# Substitutions in a minibinder for a 4-vinyl reductase 4VR domain-containing protein

The target was a 4-vinyl reductase 4VR domain-containing protein.

Target sequence: MIEKVGYFLGKLVKVEDGLSGLKKGFEKFFNELKEFQDFEFSAKITEDKLITKSKCPIHKYFGFYCDKFCLSFVEGFARAYGVTKVRRVERQPKSDYCVFEFEI

Starting minibinder: NQEEKLEEFYQNIVKKMKTPKTAIRAAKLFLIMAATGTEVAKRVVRRAVKKLEEFLRKNRKKISKKQREELKELIKFIKEFL

Folding the sequences together gives this model.
Amino acid sequence: MIEKVGYFLGKLVKVEDGLSGLKKGFEKFFNELKEFQDFEFSAKITEDKLITKSKCPIHKYFGFYCDKFCLSFVEGFARAYGVTKVRRVERQPKSDYCVFEFEI
Amino acid sequence: NQEEKLEEFYQNIVKKMKTPKTAIRAAKLFLIMAATGTEVAKRVVRRAVKKLEEFLRKNRKKISKKQREELKELIKFIKEFL
Repeated sequence: MIEKVGYFLGKLVKVEDGLSGLKKGFEKFFNELKEFQDFEFSAKITEDKLITKSKCPIHKYFGFYCDKFCLSFVEGFARAYGVTKVRRVERQPKSDYCVFEFEI
Repeated sequence: NQEEKLEEFYQNIVKKMKTPKTAIRAAKLFLIMAATGTEVAKRVVRRAVKKLEEFLRKNRKKISKKQREELKELIKFIKEFL
């Protein structure tokens, strides 16, 4: 199950809990992936929300991942940091970026 | 067509798997692919596991204990989907 994979990978890079920890975890994870693919990632915490923007090439290789698995992966990753409210606001390829919002 | 795209993804990762750090990062991507559970993904991932195991054998002196344990744990998890 992809959610468990997200949780596992989130824990591997975790240095602290909460939205701040999750921001750092995603930053590290996506920075590692830039070695292989043209990933772009940015994140900002504003008023108890973490907002992430990413541009990743996965949709061009196996788009069914984006349709069926990506949100579950992100939910699992966030759960490793105690962050349980996740919403996908935008997604590629309809938008230039995938945008997620996270709250405790 | 799906298999051709996944093969391209696989080849792009494997050719950059030159160091213990990049092998671990590659294993993370292969784990994500394996967890999708399609037969095409599984065929590609079985080959990826062989490459990761080969990397462990050929690079014993260059891999720290921590890196070796992490890579082995990732391979074990990948195999749970196969």

Every structure and binding outcome described here was predicted by computation, and none was measured.

## Mutant 1

Phe9Ile + Arg25Tyr + Glu70Lys came out far behind the starting design in the prediction. In the binder's first helix, Phe9 had rested against target Gln37, Tyr61 and Phe62, whereas isoleucine only grazed Gln37. Tyr25, in helix 2, gained hydrogen bonds to the target backbone at Phe29 and Leu33, and Lys70 made no lasting contact. Losing the Phe9 ring may have outweighed those gains, though the tyrosine could also have been costly. The start remained the working design.

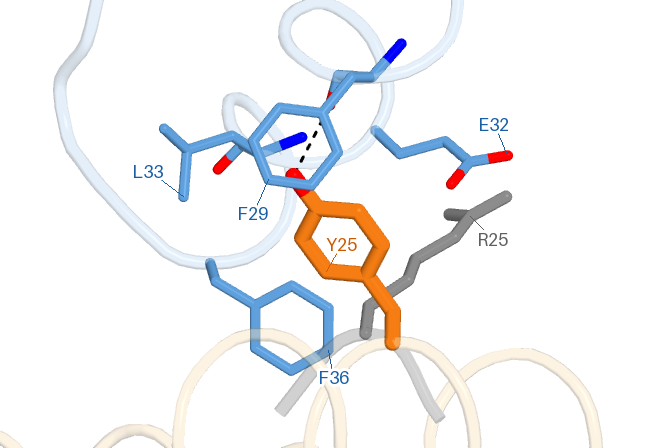
Arg25Tyr beside target Phe29, Glu32, Leu33 and Phe36, with the old side chain gray, the new one orange and target residues blue. Throughout, dashed lines are the polar contacts of just the one model drawn; only those that persist from model to model count as bonds in the text.

## Mutant 2

Thr22Val + Thr38Leu + Lys65Arg was expected to help, and it became the working design. In helix 2, Val22 met target Phe36, where threonine had met Glu35. In the following loop, Leu38 reached target Phe62 and Phe69, where threonine had touched Phe64. Both substitutions replaced a hydroxyl-bearing side chain with a hydrocarbon beside aromatic rings, a plausible source of the gain. Binder position 65 stayed out of steady contact.

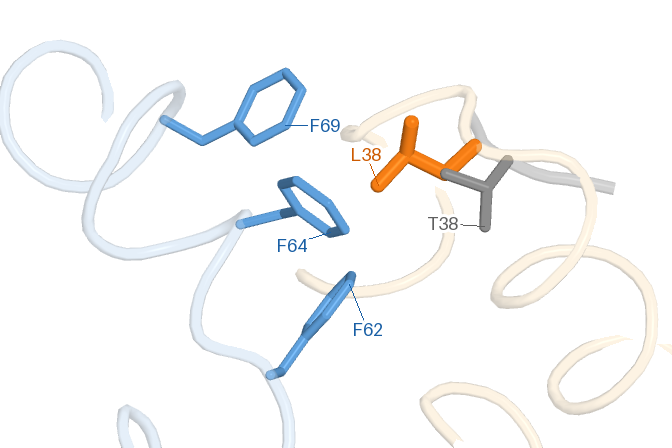
Thr38Leu with target Phe62, Phe64 and Phe69.

## Mutant 3

The prediction put Leu6Met + Lys28Glu far behind the new working design. Binder Met6 kept leucine's contact with target Phe62. In helix 2, Glu28 still touched target Leu9 but lost lysine's salt bridge to target Glu32. Turning an attractive pair into neighboring negative charges seemed the likelier cause.

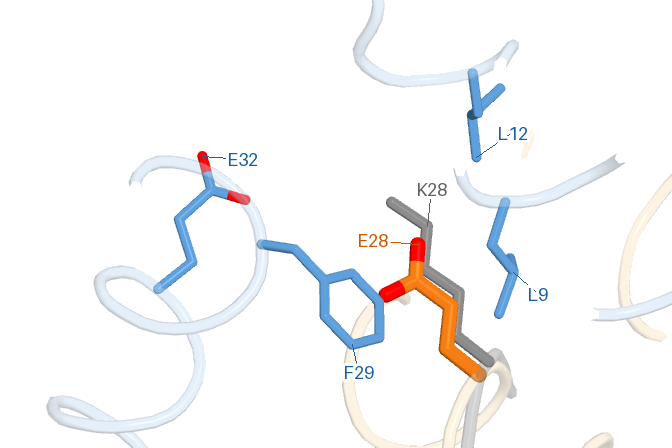
Lys28Glu with target Leu9, Leu12, Phe29 and Glu32.

## Mutant 4

Lys5Glu + Leu29Glu + Glu73Arg was expected to hurt badly. All three positions kept their target partners: Tyr61 for residue 5, Leu33 and Phe36 for residue 29, and Phe8 for residue 73. Keeping a contact does not preserve its chemistry, however. Binder Glu29 put a carboxylate against hydrophobic side chains, where it probably gave up water without finding a compensating charge.

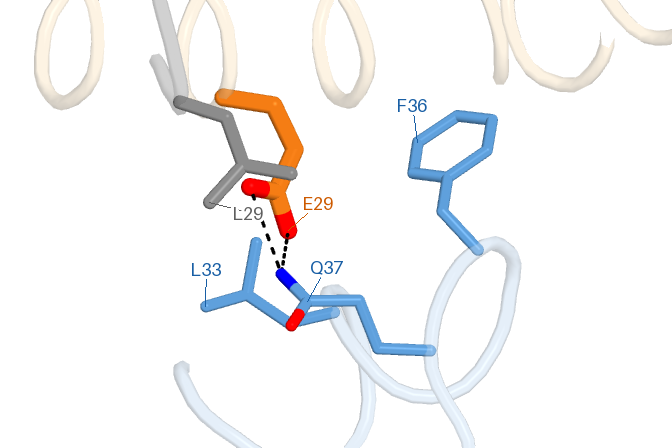
Leu29Glu with target Leu33, Phe36 and Gln37.

## Mutant 5

With Phe9Val + Leu31Ile + Leu38Tyr, the binder came out far behind in the prediction. Val9 kept target Tyr61 but lost Gln37, and Ile31 kept target Val5 but lost Phe8. In the loop, Tyr38 lay against target Phe64 instead of Phe62 and Phe69. Valine and isoleucine branch close to the backbone, which may have limited their reach and suited the helices less well, but no single substitution could be blamed.

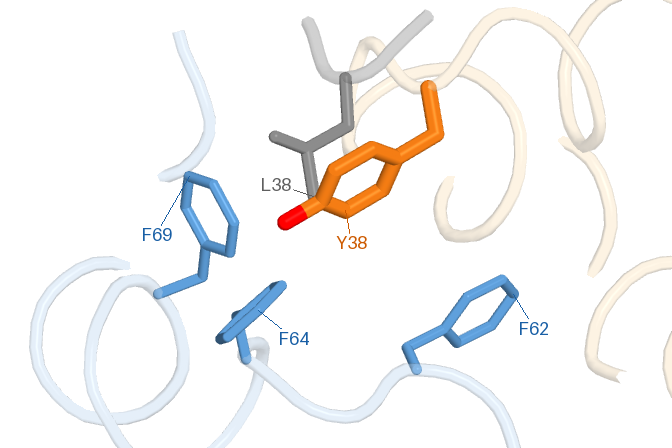
Leu38Tyr with target Phe62, Phe64 and Phe69.

## Mutant 6

Phe9Trp + Glu73Leu came out about level in the prediction and was not kept. Binder Trp9 retained target Tyr61 and exchanged Gln37 for Ile58 and Phe62. In helix 4, Leu73 touched target Phe8 just as glutamate had. There was apparently room for a larger ring at position 9, although the added hydrophobic surface brought no evident benefit.

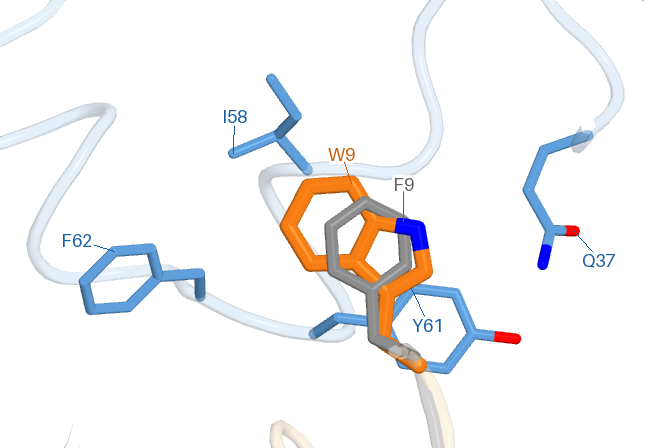
Phe9Trp with target Gln37, Ile58, Tyr61 and Phe62.

## Mutant 7

Asn12Thr + Arg25Ala came out ahead in the prediction, and both substitutions joined the working design. Binder position 12 only skimmed the target before and after. Ala25 stayed against target Glu32 and Phe36 while giving up arginine's salt bridge to Glu35, so that bridge was dispensable. Elsewhere, binder Phe9 gained target Ile58, and binder Leu38 lost target Phe69. A small, helix-favoring alanine may have let the surfaces settle together better, though its effect was not isolated.

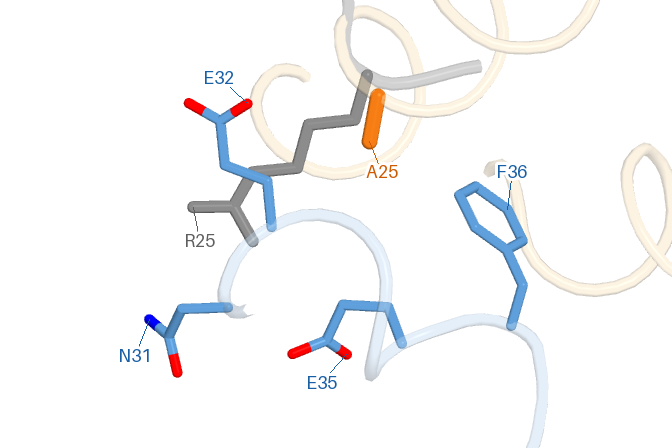
Arg25Ala with target Asn31, Glu32, Glu35 and Phe36.

## Mutant 8

Lys5Arg + Ala26Gly + Glu73Arg was expected to make little difference, and the working design stood. Binder Arg5 maintained the contact with target Tyr61, and Arg73 the one with target Phe8. Without alanine's methyl group, Gly26 scarcely reached target Phe36, and binder Lys16 lost its hydrogen bond to that residue's backbone. The tolerance of Arg73 here suggested that the new glutamates had been the trouble in mutant 4.

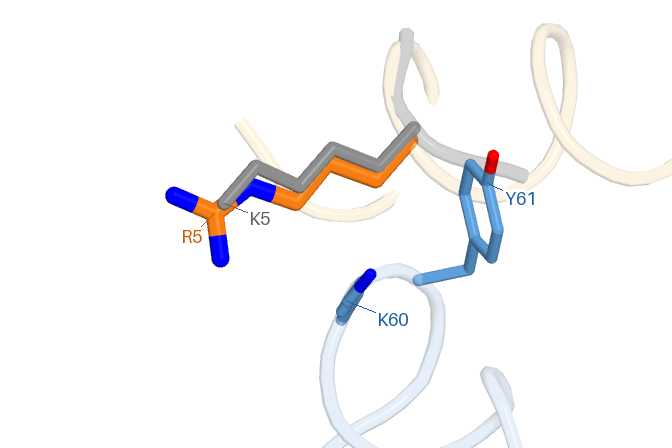
Lys5Arg with target Lys60 and Tyr61.

## Mutant 9

Glu8Arg + Met33Lys + Phe77Leu fell far behind in the prediction. Binder Arg8 lost glutamate's contact with target Tyr61. Lys33 brought a charged side chain against target Phe62, which methionine had only brushed. In helix 4, Leu77 kept target Phe8 but no longer spanned across to Val5. Either the thinner packing or the charge beside a hydrophobic patch could have contributed.

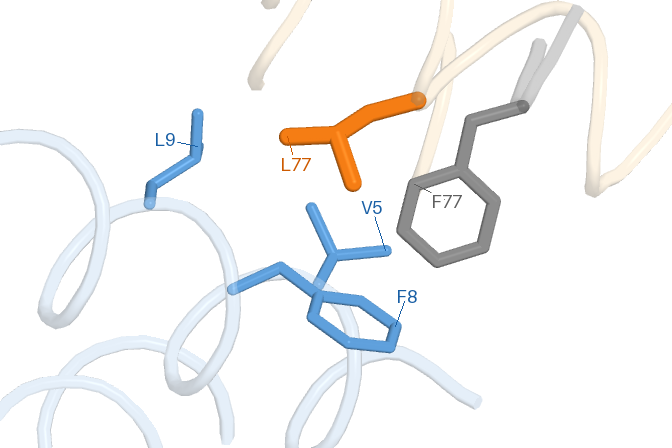
Phe77Leu with target Val5, Phe8 and Leu9.

## Mutant 10

Leu29Tyr + Glu73Lys was expected to hurt. Binder Tyr29 kept target Leu33 and Phe36 and added Ile58, while Lys73 remained on target Phe8. Because position 73 had already accepted leucine and arginine, suspicion fell on the tyrosine. Its rigid ring and polar hydroxyl may have fitted this hydrophobic site less well than leucine, despite reaching farther.

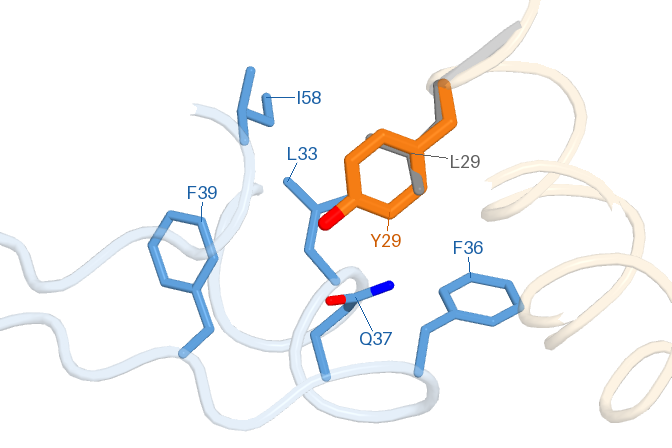
Leu29Tyr with target Leu33, Phe36, Gln37, Phe39 and Ile58.

## Mutant 11

For Lys5Tyr + Glu73Lys, the prediction was essentially unchanged, and neither substitution was carried forward. Binder Tyr5 lay against target Tyr61 and Lys73 against target Phe8, as their predecessors had. Both positions appeared permissive, which strengthened the case against Tyr29 in mutant 10.

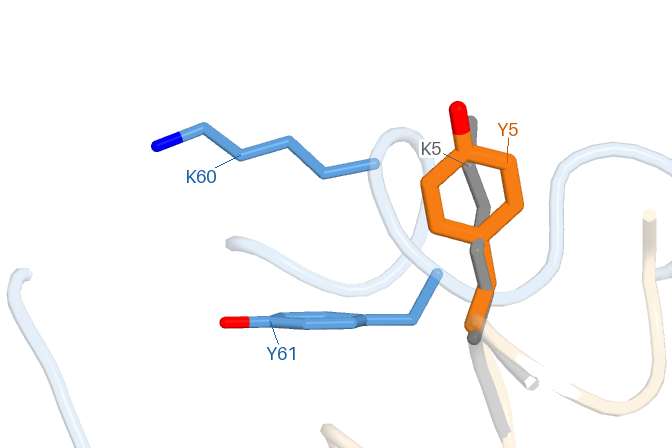
Lys5Tyr with target Lys60 and Tyr61.

## Mutant 12

The prediction placed Ala25Phe + Thr36Ile + Leu38Asn far behind. Binder Phe25 added target Phe29 and Leu33 to its neighbors, and binder Ile36 added target Phe64 and Tyr65. The short, polar Asn38, however, lost leucine's hold on target Phe62 and Phe64. Releasing the loop may have been costly, or the larger residues may have crowded helix 2 against the target. As in mutant 1, a ring at position 25 made new contacts within a poorer design.

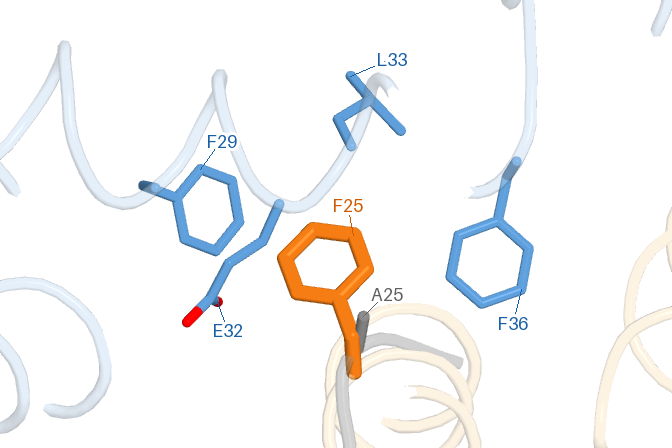
Ala25Phe with target Phe29, Glu32, Leu33 and Phe36.

## Mutant 13

Glu8Met + Leu29Lys + Ile32Trp was expected to hurt severely. The binder could not be placed reliably on the target, so its new contacts were unknown. In the working design, Glu8 touched target Tyr61, Leu29 met target Leu33 and Phe36, and Ile32 nestled among target Leu9, Tyr65 and Phe73. A charge and a bulky ring on successive turns of helix 2 plausibly disrupted this hydrophobic center.

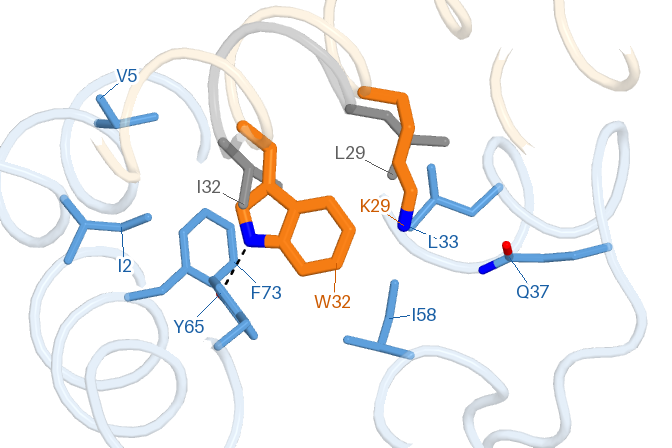
Ile32Trp + Leu29Lys with target Ile2, Val5, Leu33, Gln37, Ile58, Tyr65 and Phe73.

## Mutant 14

Phe9Val + Lys28Tyr came out behind by a wide margin in the prediction. Binder Val9 retained target Tyr61 but fell short of Ile58. Tyr28 spread across target Leu9, Leu12, Phe29, Glu32 and Leu33, yet being neutral it could not preserve the salt bridge to Glu32. Shrinking position 9 and removing that bridge had each accompanied earlier setbacks, so both remained suspects.

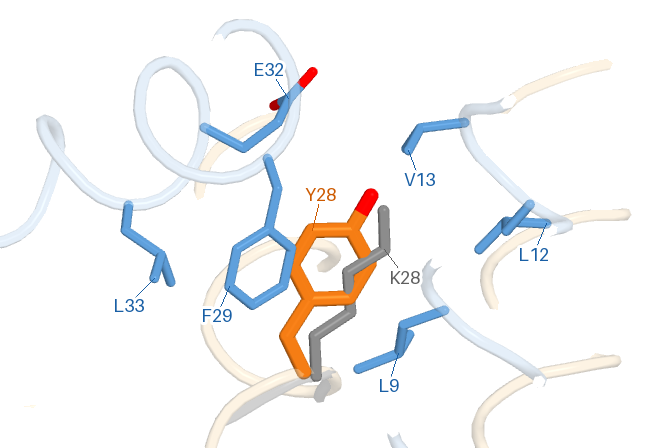
Lys28Tyr with target Leu9, Leu12, Val13, Phe29, Glu32 and Leu33.

## Mutant 15

Together, Val22Asp + Ala35Lys were expected to hurt greatly. Binder Asp22 stayed against target Phe36 but lost valine's contact with Glu35, whose negative charge may have repelled it. Binder Lys35 kept target Ile2 and Val5 and extended to Met1. Both ends of helix 2 thus presented charged residues to nonpolar side chains, probably a poor exchange for valine and alanine.

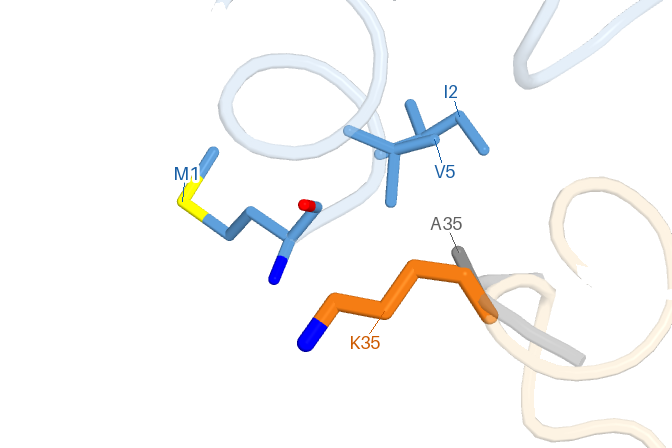
Ala35Lys with target Met1, Ile2 and Val5.

## Mutant 16

In the prediction, Leu6Arg + Phe9Tyr + Lys16Asp ended far behind. Within helix 1, Arg6 gained a hydrogen bond to the backbone of target Tyr61, and Tyr9 gained one to target Gln37 while losing Ile58. The short Asp16 lost lysine's hydrogen bonds to the backbone of target Glu35 and Phe36. Those residues end a helix, where exposed carbonyls generally suit a positive group, so an acid was probably a poor match. The new bonds did not rescue the design.

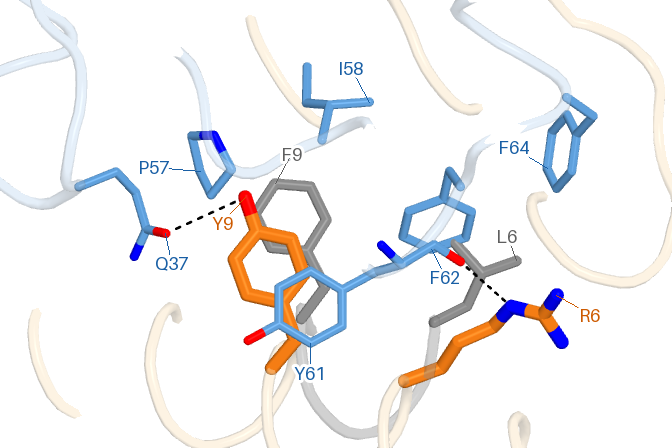
Phe9Tyr + Leu6Arg with target Gln37, Pro57, Ile58, Tyr61, Phe62 and Phe64.

## Mutant 17

Leu31Asn + Ala41Glu was expected to hurt a great deal. Binder Leu31 had sat against target Val5 and Phe8, which the polar asparagine hardly reached. In helix 3, Glu41 met target Phe64, where alanine had met Phe62, and binder Thr36 and Leu38 lost Phe62 as well. The pair seemed to loosen two separate hydrophobic patches.

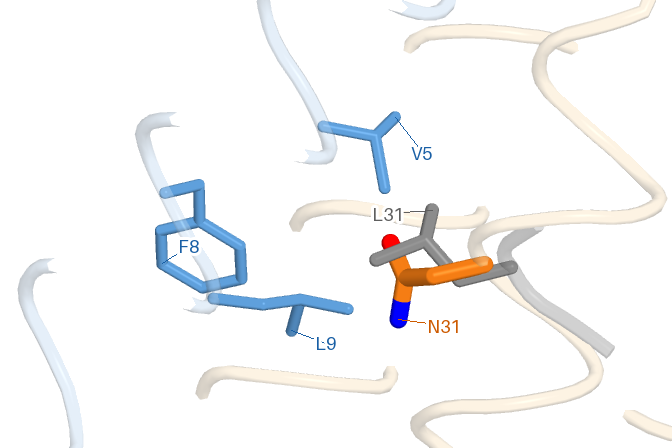
Leu31Asn with target Val5, Phe8 and Leu9.

## Mutant 18

Lys5Glu + Glu8Leu + Ile32Lys left the binder far behind in the prediction. Its Glu5 and Leu8 both remained against target Tyr61. Lys32 kept target Tyr65 and Phe73 but lost Leu9. Burying a charge in isoleucine's hydrophobic site was the likeliest explanation, although Glu5, also present in mutant 4, could not be cleared.

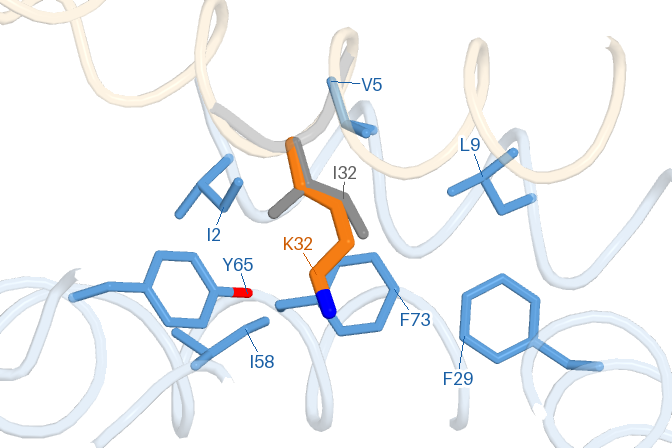
Ile32Lys with target Ile2, Val5, Leu9, Phe29, Ile58, Tyr65 and Phe73.

## Mutant 19

Lys5Tyr + Phe9Leu came out behind in the prediction. Binder Leu9 touched target Gln37 in place of Ile58 and Tyr61. Tyr5 now hydrogen-bonded to target Gln37 and lay against Tyr61 and Phe62. Since Tyr5 had been tolerated in mutant 11, removing the Phe9 ring was the more probable cause.

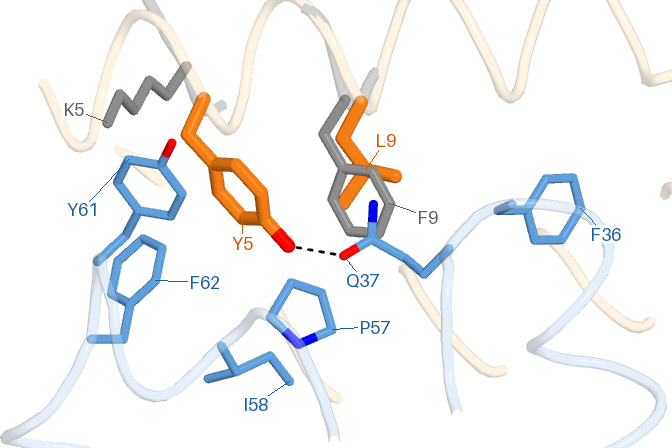
Lys5Tyr + Phe9Leu, with the old binder overlaid on the new pose, beside target Phe36, Gln37, Pro57, Ile58, Tyr61 and Phe62.

## The final design and what the target wants

The best design overall was mutant 7, which carried Asn12Thr + Thr22Val + Arg25Ala + Thr38Leu + Lys65Arg. It came out far ahead of the start in the prediction, with a confidently modelled interface.

Final sequence: NQEEKLEEFYQTIVKKMKTPKVAIAAAKLFLIMAATGLEVAKRVVRRAVKKLEEFLRKNRKKISRKQREELKELIKFIKEFL

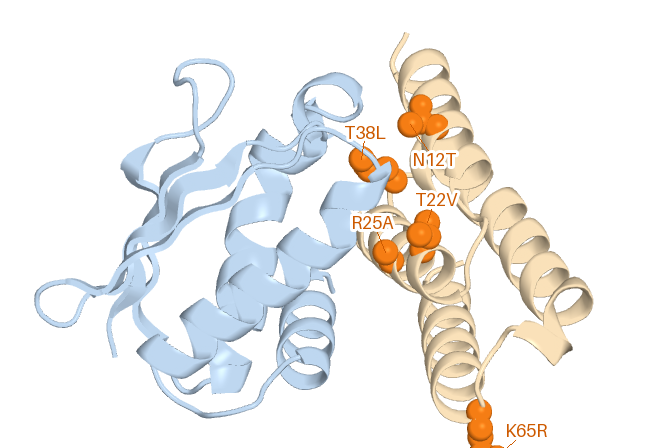
The final complex, with the target pale blue, the binder pale orange and side chains that differ from the start as orange spheres.

The predictions favored a largely hydrophobic face on binder helix 2: Leu29 against target Leu33 and Phe36, Leu31 against target Val5 and Phe8, and Ile32 among target Leu9, Tyr65 and Phe73. Around these, they favored compact nonpolar residues at binder positions 22, 25, 35 and 41, leucine at 38 beside target Phe62 and Phe64, and phenylalanine at 77 across target Val5 and Phe8. Binder position 9 did best with phenylalanine or tryptophan against target Ile58 and Tyr61.

The favored polar contacts included binder Lys28 pairing with target Glu32, and binder Lys16 reaching the backbone of target Glu35 and Phe36. Binder position 73 accepted varied side chains, and position 5 accepted lysine, arginine or tyrosine.

Because substitutions were always combined, these preferences remained inferences. Taken together, the predictions argued against placing charged or strongly polar residues on the hydrophobic face, shrinking position 9, putting rings at 25 or 29, and replacing Lys16 or Lys28. They favored side chains matched to the target in size and polarity over those that merely touched more of it.